# Minibinder variants against a DUF4387 domain-containing protein

The target was a DUF4387 domain-containing protein from Alphaproteobacteria.

Target sequence: MAARPLREIADIVRSKNAGPFRITFDILCKEKANYELIRSSGAITPQTVAKAYGLPVSEISSFFEIDMANAIKITIKRPRAQGSSGEGDMYGCQQHVPLMNIQIPIA

Starting binder: PSLRELQIAFYTPVFKAFLLIHDLQKRYPGSAAADRINEAHRRLERLHDAMEEVFFPAEDIEAANN

Every structure and outcome here reflects a computed prediction of the interface, not a laboratory measurement.

(1) With R4H and D60E, the binder was expected to bind about as tightly as the starting design, which remained the incumbent. In the binder's first helix, R4 had rested against target F64, whereas histidine only grazed it. Position 60, in the second helix, made no lasting target contact with either acid.

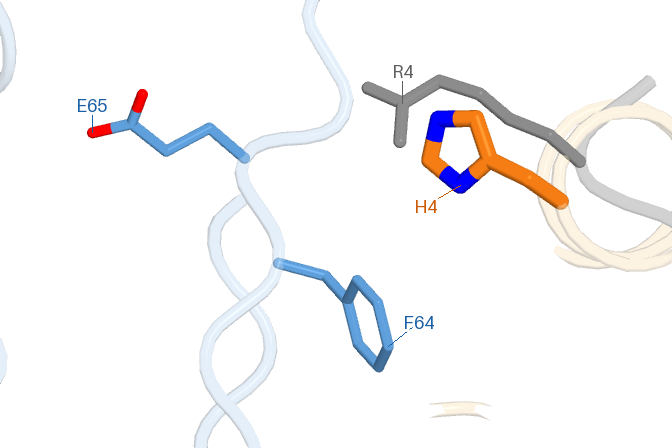
R4H near target F64 and E65, with the old side chain gray, the new one orange and target residues blue. Dashes in these pictures mark polar contacts in a single prediction; the text counts only contacts that most of the models share.

(2) Q7L with F15V was predicted to be detrimental to binding. Leucine lost the contact Q7 had made with target F64. F15, in the first helix, had covered target strand residues D26, L28 and A71; the smaller valine reached L28 and A69. Binder Y11 picked up D26 and A71, apparently without making up for the losses.

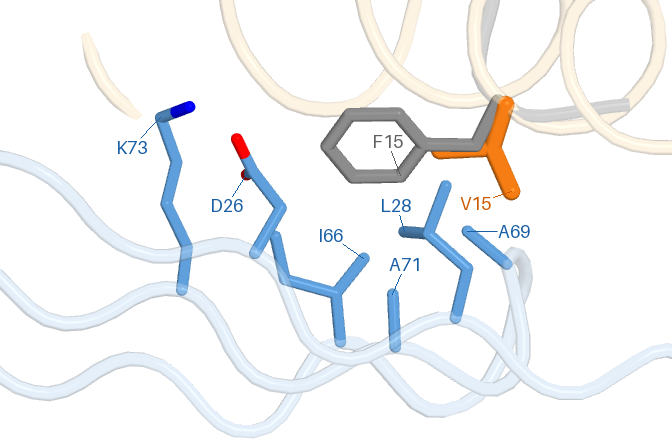
F15V among target D26, L28, I66, A69, A71 and K73.

(3) Swapping in Y11Q and F56E gave a weaker predicted binder. Glutamine kept the tyrosine's contacts with target I66 and K73. In the second helix, glutamate lost F56's packing against target F64 and K73 and its backbone hydrogen bond to R22. Both replacements removed an aromatic ring, and their effects could not be separated.

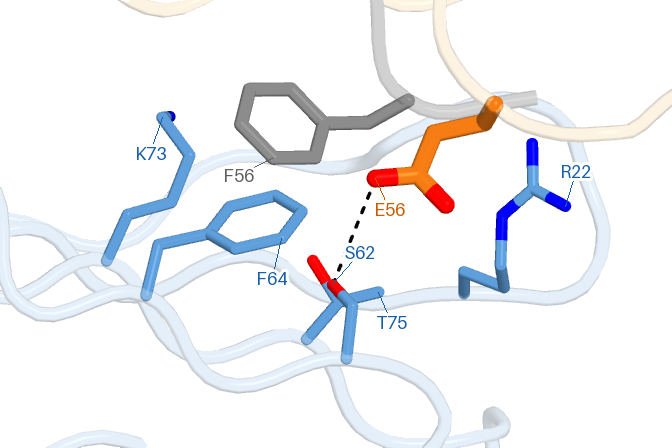
F56E near target R22, S62, F64, K73 and T75.

(4) L19F and F56Q seemed to diminish modelled affinity. F19 retained the leucine's target neighbours, I12, L28, C29 and K30, and added D11. Q56 hydrogen-bonded to target R22 but gave up F64 and K73. New contacts elsewhere, including a salt bridge from binder D60 to target R22, did not rescue the variant.

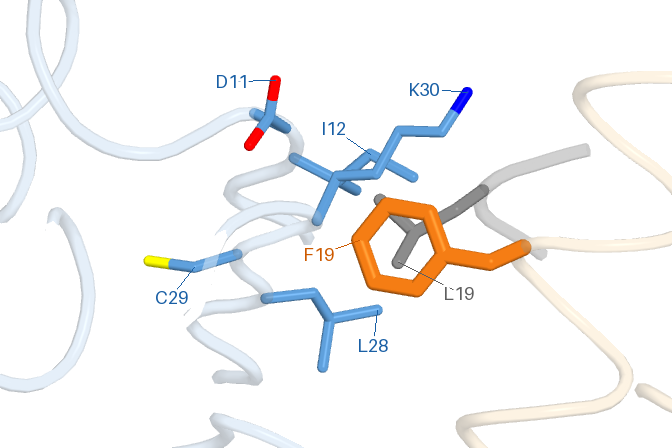
L19F beside target D11, I12, L28, C29 and K30.

(5) For D49E and F56G, the computed consequence for complex formation was essentially no difference, so the incumbent stayed. E49 preserved the salt bridge to target K16, and binder H48 gained a hydrogen bond to target R14. Glycine lost the ring's packing but kept the backbone hydrogen bond to target R22, suggesting that the ring was dispensable in this combination.

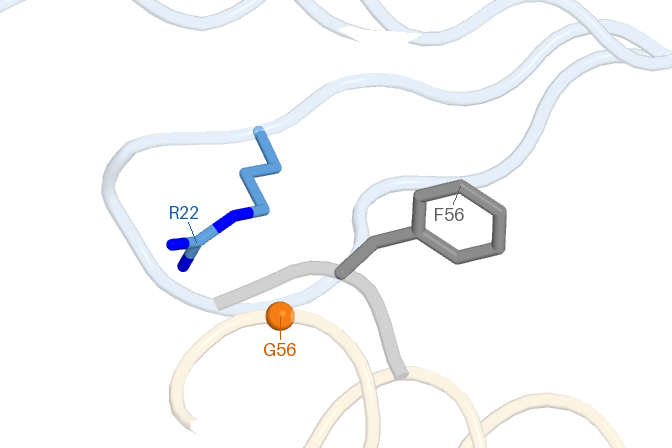
F56G near target R22, with the old binder laid onto the new pose.

(6) With F15Q and H22W, the binder was expected to bind less tightly. Glutamine still touched target L28 and A71 and formed a hydrogen bond to D26, while tryptophan lay against target I12 as histidine had. A polar amide may have suited this partly hydrophobic patch less than a phenyl ring, though the bulk of W22 could also have contributed.

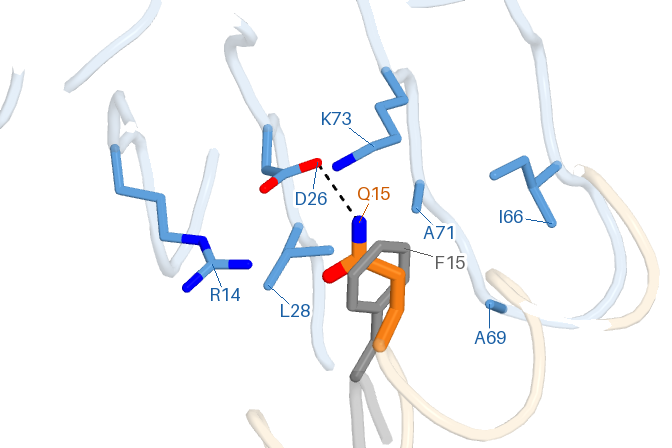
F15Q among target R14, D26, L28, I66, A69, A71 and K73.

(7) T12F with F15M was predicted to be severely detrimental to binding. T12 had sat against target loop residues M68 and A69, one helical turn from F15. The variant could not be placed reliably on the target, so its contacts were unknown. Adding bulk by the loop while removing the neighbouring ring may have spoiled the fit.

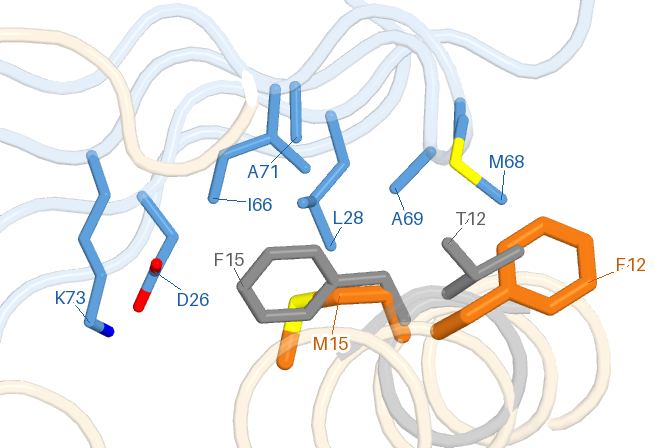
T12F and F15M with target D26, L28, I66, M68, A69, A71 and K73.

(8) Swapping in E52D and I61T produced a stronger predicted binder, and both were carried forward in a new incumbent. E52, in the second helix, had hydrogen-bonded to target T24 and paired with K73. The shorter aspartate left T24 and bridged both K16 and K73, while binder D49 lost its bridge to target K16. I61 had only brushed target S61, and threonine made no persistent contact. An acid between the lysines was a plausible explanation, although E52D was not tried alone.

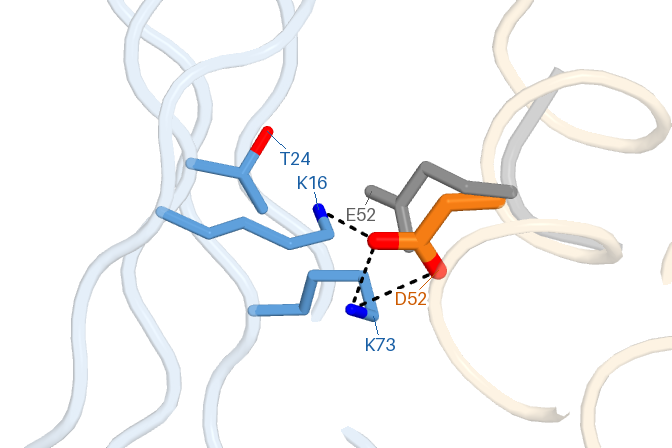
E52D with target K16, T24 and K73.

(9) F18D and E53Q appeared to lower predicted affinity. F18, in the first helix, had lain against target R14 and L28; aspartate kept L28 and formed a salt bridge with R14. Neutral Q53 lost the bridge E53 had made to target R22. Binder D49 regained its bridge to target K16, but the new charge pairs apparently did not offset the losses.

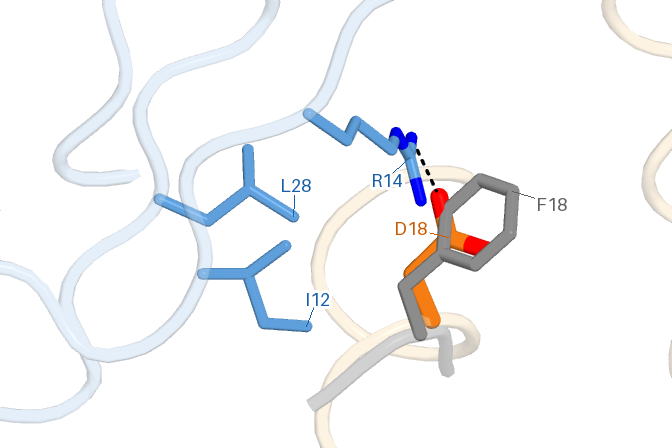
F18D beside target I12, R14 and L28.

(10) For D23S and E53Q, the computed result was a loss in binding. Removing these acids broke their salt bridges to target loop residues K30 and R22, respectively, and neither new side chain settled on the target. Binder F56 also lost its backbone hydrogen bond to target R22. Reduced charge pairing was a likely cause, even though binder D49 again bridged target K16.

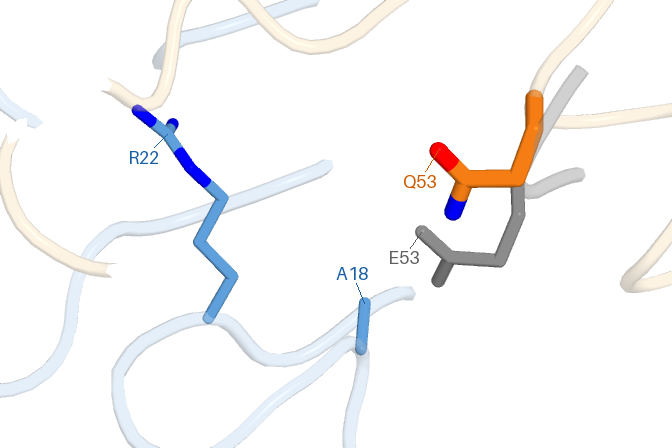
E53Q near target A18 and R22.

(11) With F18D and D23S, the binder was expected to hold the target less tightly. D18 again traded aromatic packing on target R14 for a salt bridge, while S23 only skimmed target K30, its predecessor's charge partner. Binder H48 lost a hydrogen bond to target D26 and gained one to K16. Either replacement could have been responsible.

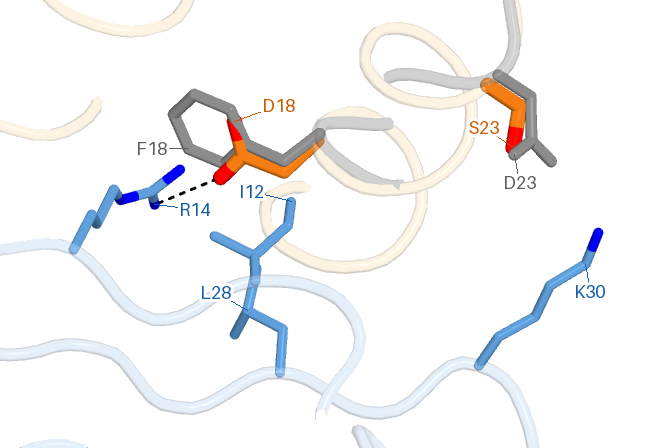
F18D and D23S with target I12, R14, L28 and K30.

(12) I8L with V54L was predicted to harm binding relative to the incumbent. I8 had touched target I66 and M68, but the differently branched leucine kept only I66. Position 54 had no regular target partner before or after, and binder F56 lost its backbone hydrogen bond to target R22. Both replacements remained hydrophobic, which suggested that side-chain shape mattered.

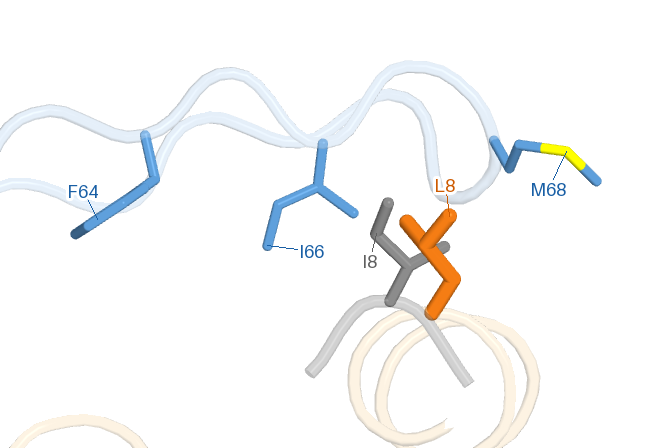
I8L beside target F64, I66 and M68.

(13) Swapping in F18D and D49S left a weaker binder in the prediction. D18 paired with target R14, serine largely withdrew from D49's contact with target K16, and binder H48 lost its hydrogen bond to target D26. Every variant containing F18D had lost that bond and fared worse, which implicated the replacement without isolating it.

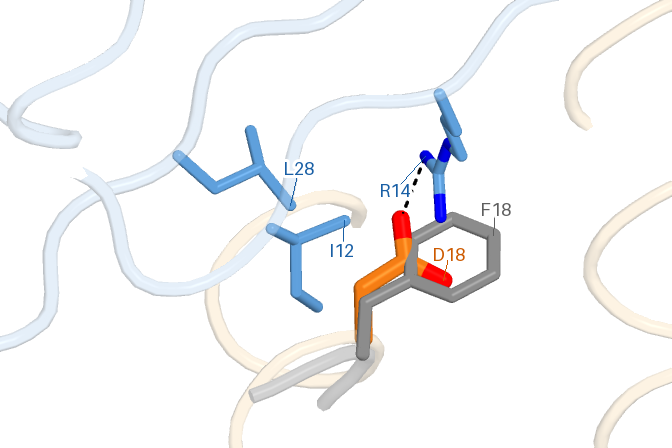
F18D with target I12, R14 and L28.

(14) D23E and P57V seemed to enhance modelled affinity, and both joined E52D and I61T in the incumbent. The longer glutamate kept the salt bridge to target K30, while valine gave up proline's faint contact with target R22. Elsewhere, binder F15 reached target K73, binder K16 took over target A69 from T12 and F15, and binder D49 bridged target K16; binder L19 left target I12. The acid's extra reach or the removal of a helical proline may have let the helices resettle.

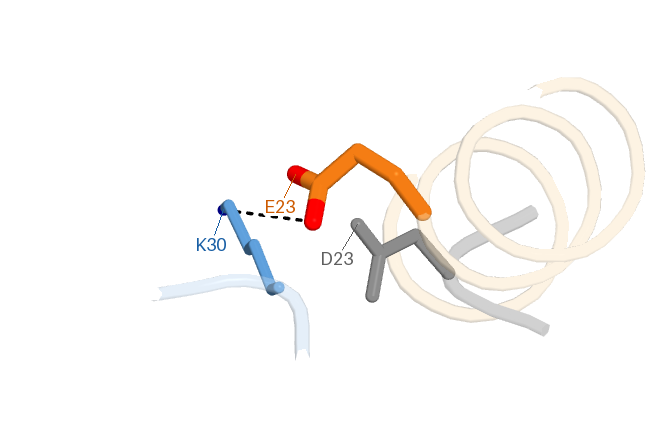
D23E beside target K30.

(15) For E45S and E53Q, the predicted effect on complex formation was negligible, and neither was kept. Serine lost E45's salt bridge to target R14, against which binder F18 now packed, and binder H48 lost its hydrogen bond to target D26. Position 53 merely grazed target A18 and G19 in both designs. E53 no longer bridged target R22 in this incumbent, perhaps explaining why its charge could be spared.

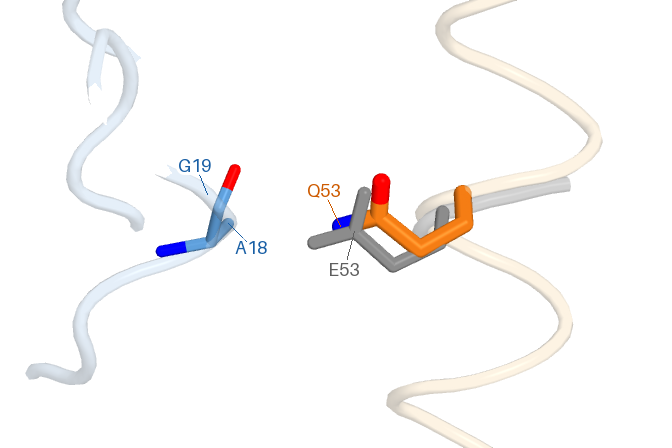
E53Q near target A18 and G19.

(16) With F15V and K16Y, the binder was expected to bind far less tightly. F15 had spanned target D26, L28, I66, A71 and K73, and binder K16 had leaned on target A69. No trustworthy arrangement of the complex emerged, leaving the new contacts unknown. Loss of the ring fitted the earlier results at position 15, though tyrosine beside the target loop may have added to the damage.

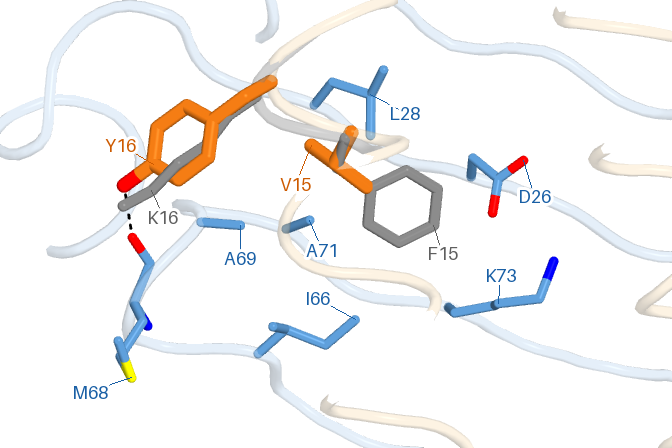
F15V and K16Y with target D26, L28, I66, M68, A69, A71 and K73.

The best design overall was variant 14, carrying D23E, E52D, P57V and I61T. Its interface was modelled with confidence, and it was predicted to bind far better than the starting design.

Final binder: PSLRELQIAFYTPVFKAFLLIHELQKRYPGSAAADRINEAHRRLERLHDAMDEVFFVAEDTEAANN

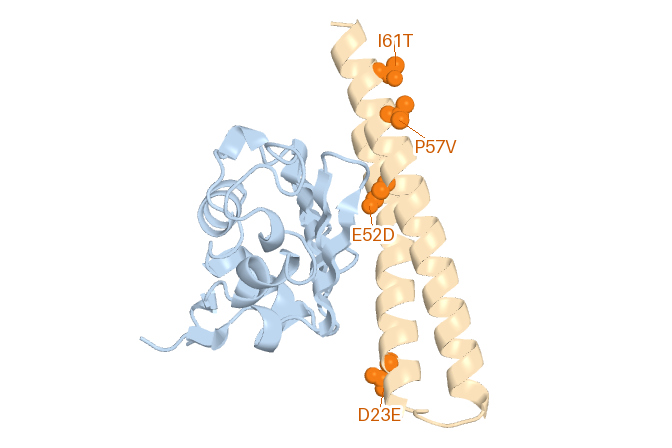
The whole final complex, with the target pale blue, the binder pale orange and side chains that differ from the start as orange spheres.

The predictions favored a largely hydrophobic first helix laid across the target's strands. Its centre was F15, over target D26, L28, I66, A71 and K73; every variant that replaced this ring fared worse, though always alongside a second replacement. Around it, the best design kept I8 on target F64, Y11 on K73, a small T12 on M68, F18 on L28, and L19 on L28 and C29.

They also favored binder acids facing the target's basic residues: E23 at K30, D49 at R14 and K16, and D52 at K73. Length appeared to matter, since the improved variants had a longer acid at 23 and a shorter one at 52, although V57 and T61 may have shared the credit. Binder R4, E45 and D60 tolerated the replacements tried. The changes to avoid, as far as paired replacements could show, were non-aromatic residues at 15, bulky rings at 12 or 16, leucine at 8, serine at 23, glutamate or glutamine at 56, and aspartate at 18, even though it offered a new salt bridge.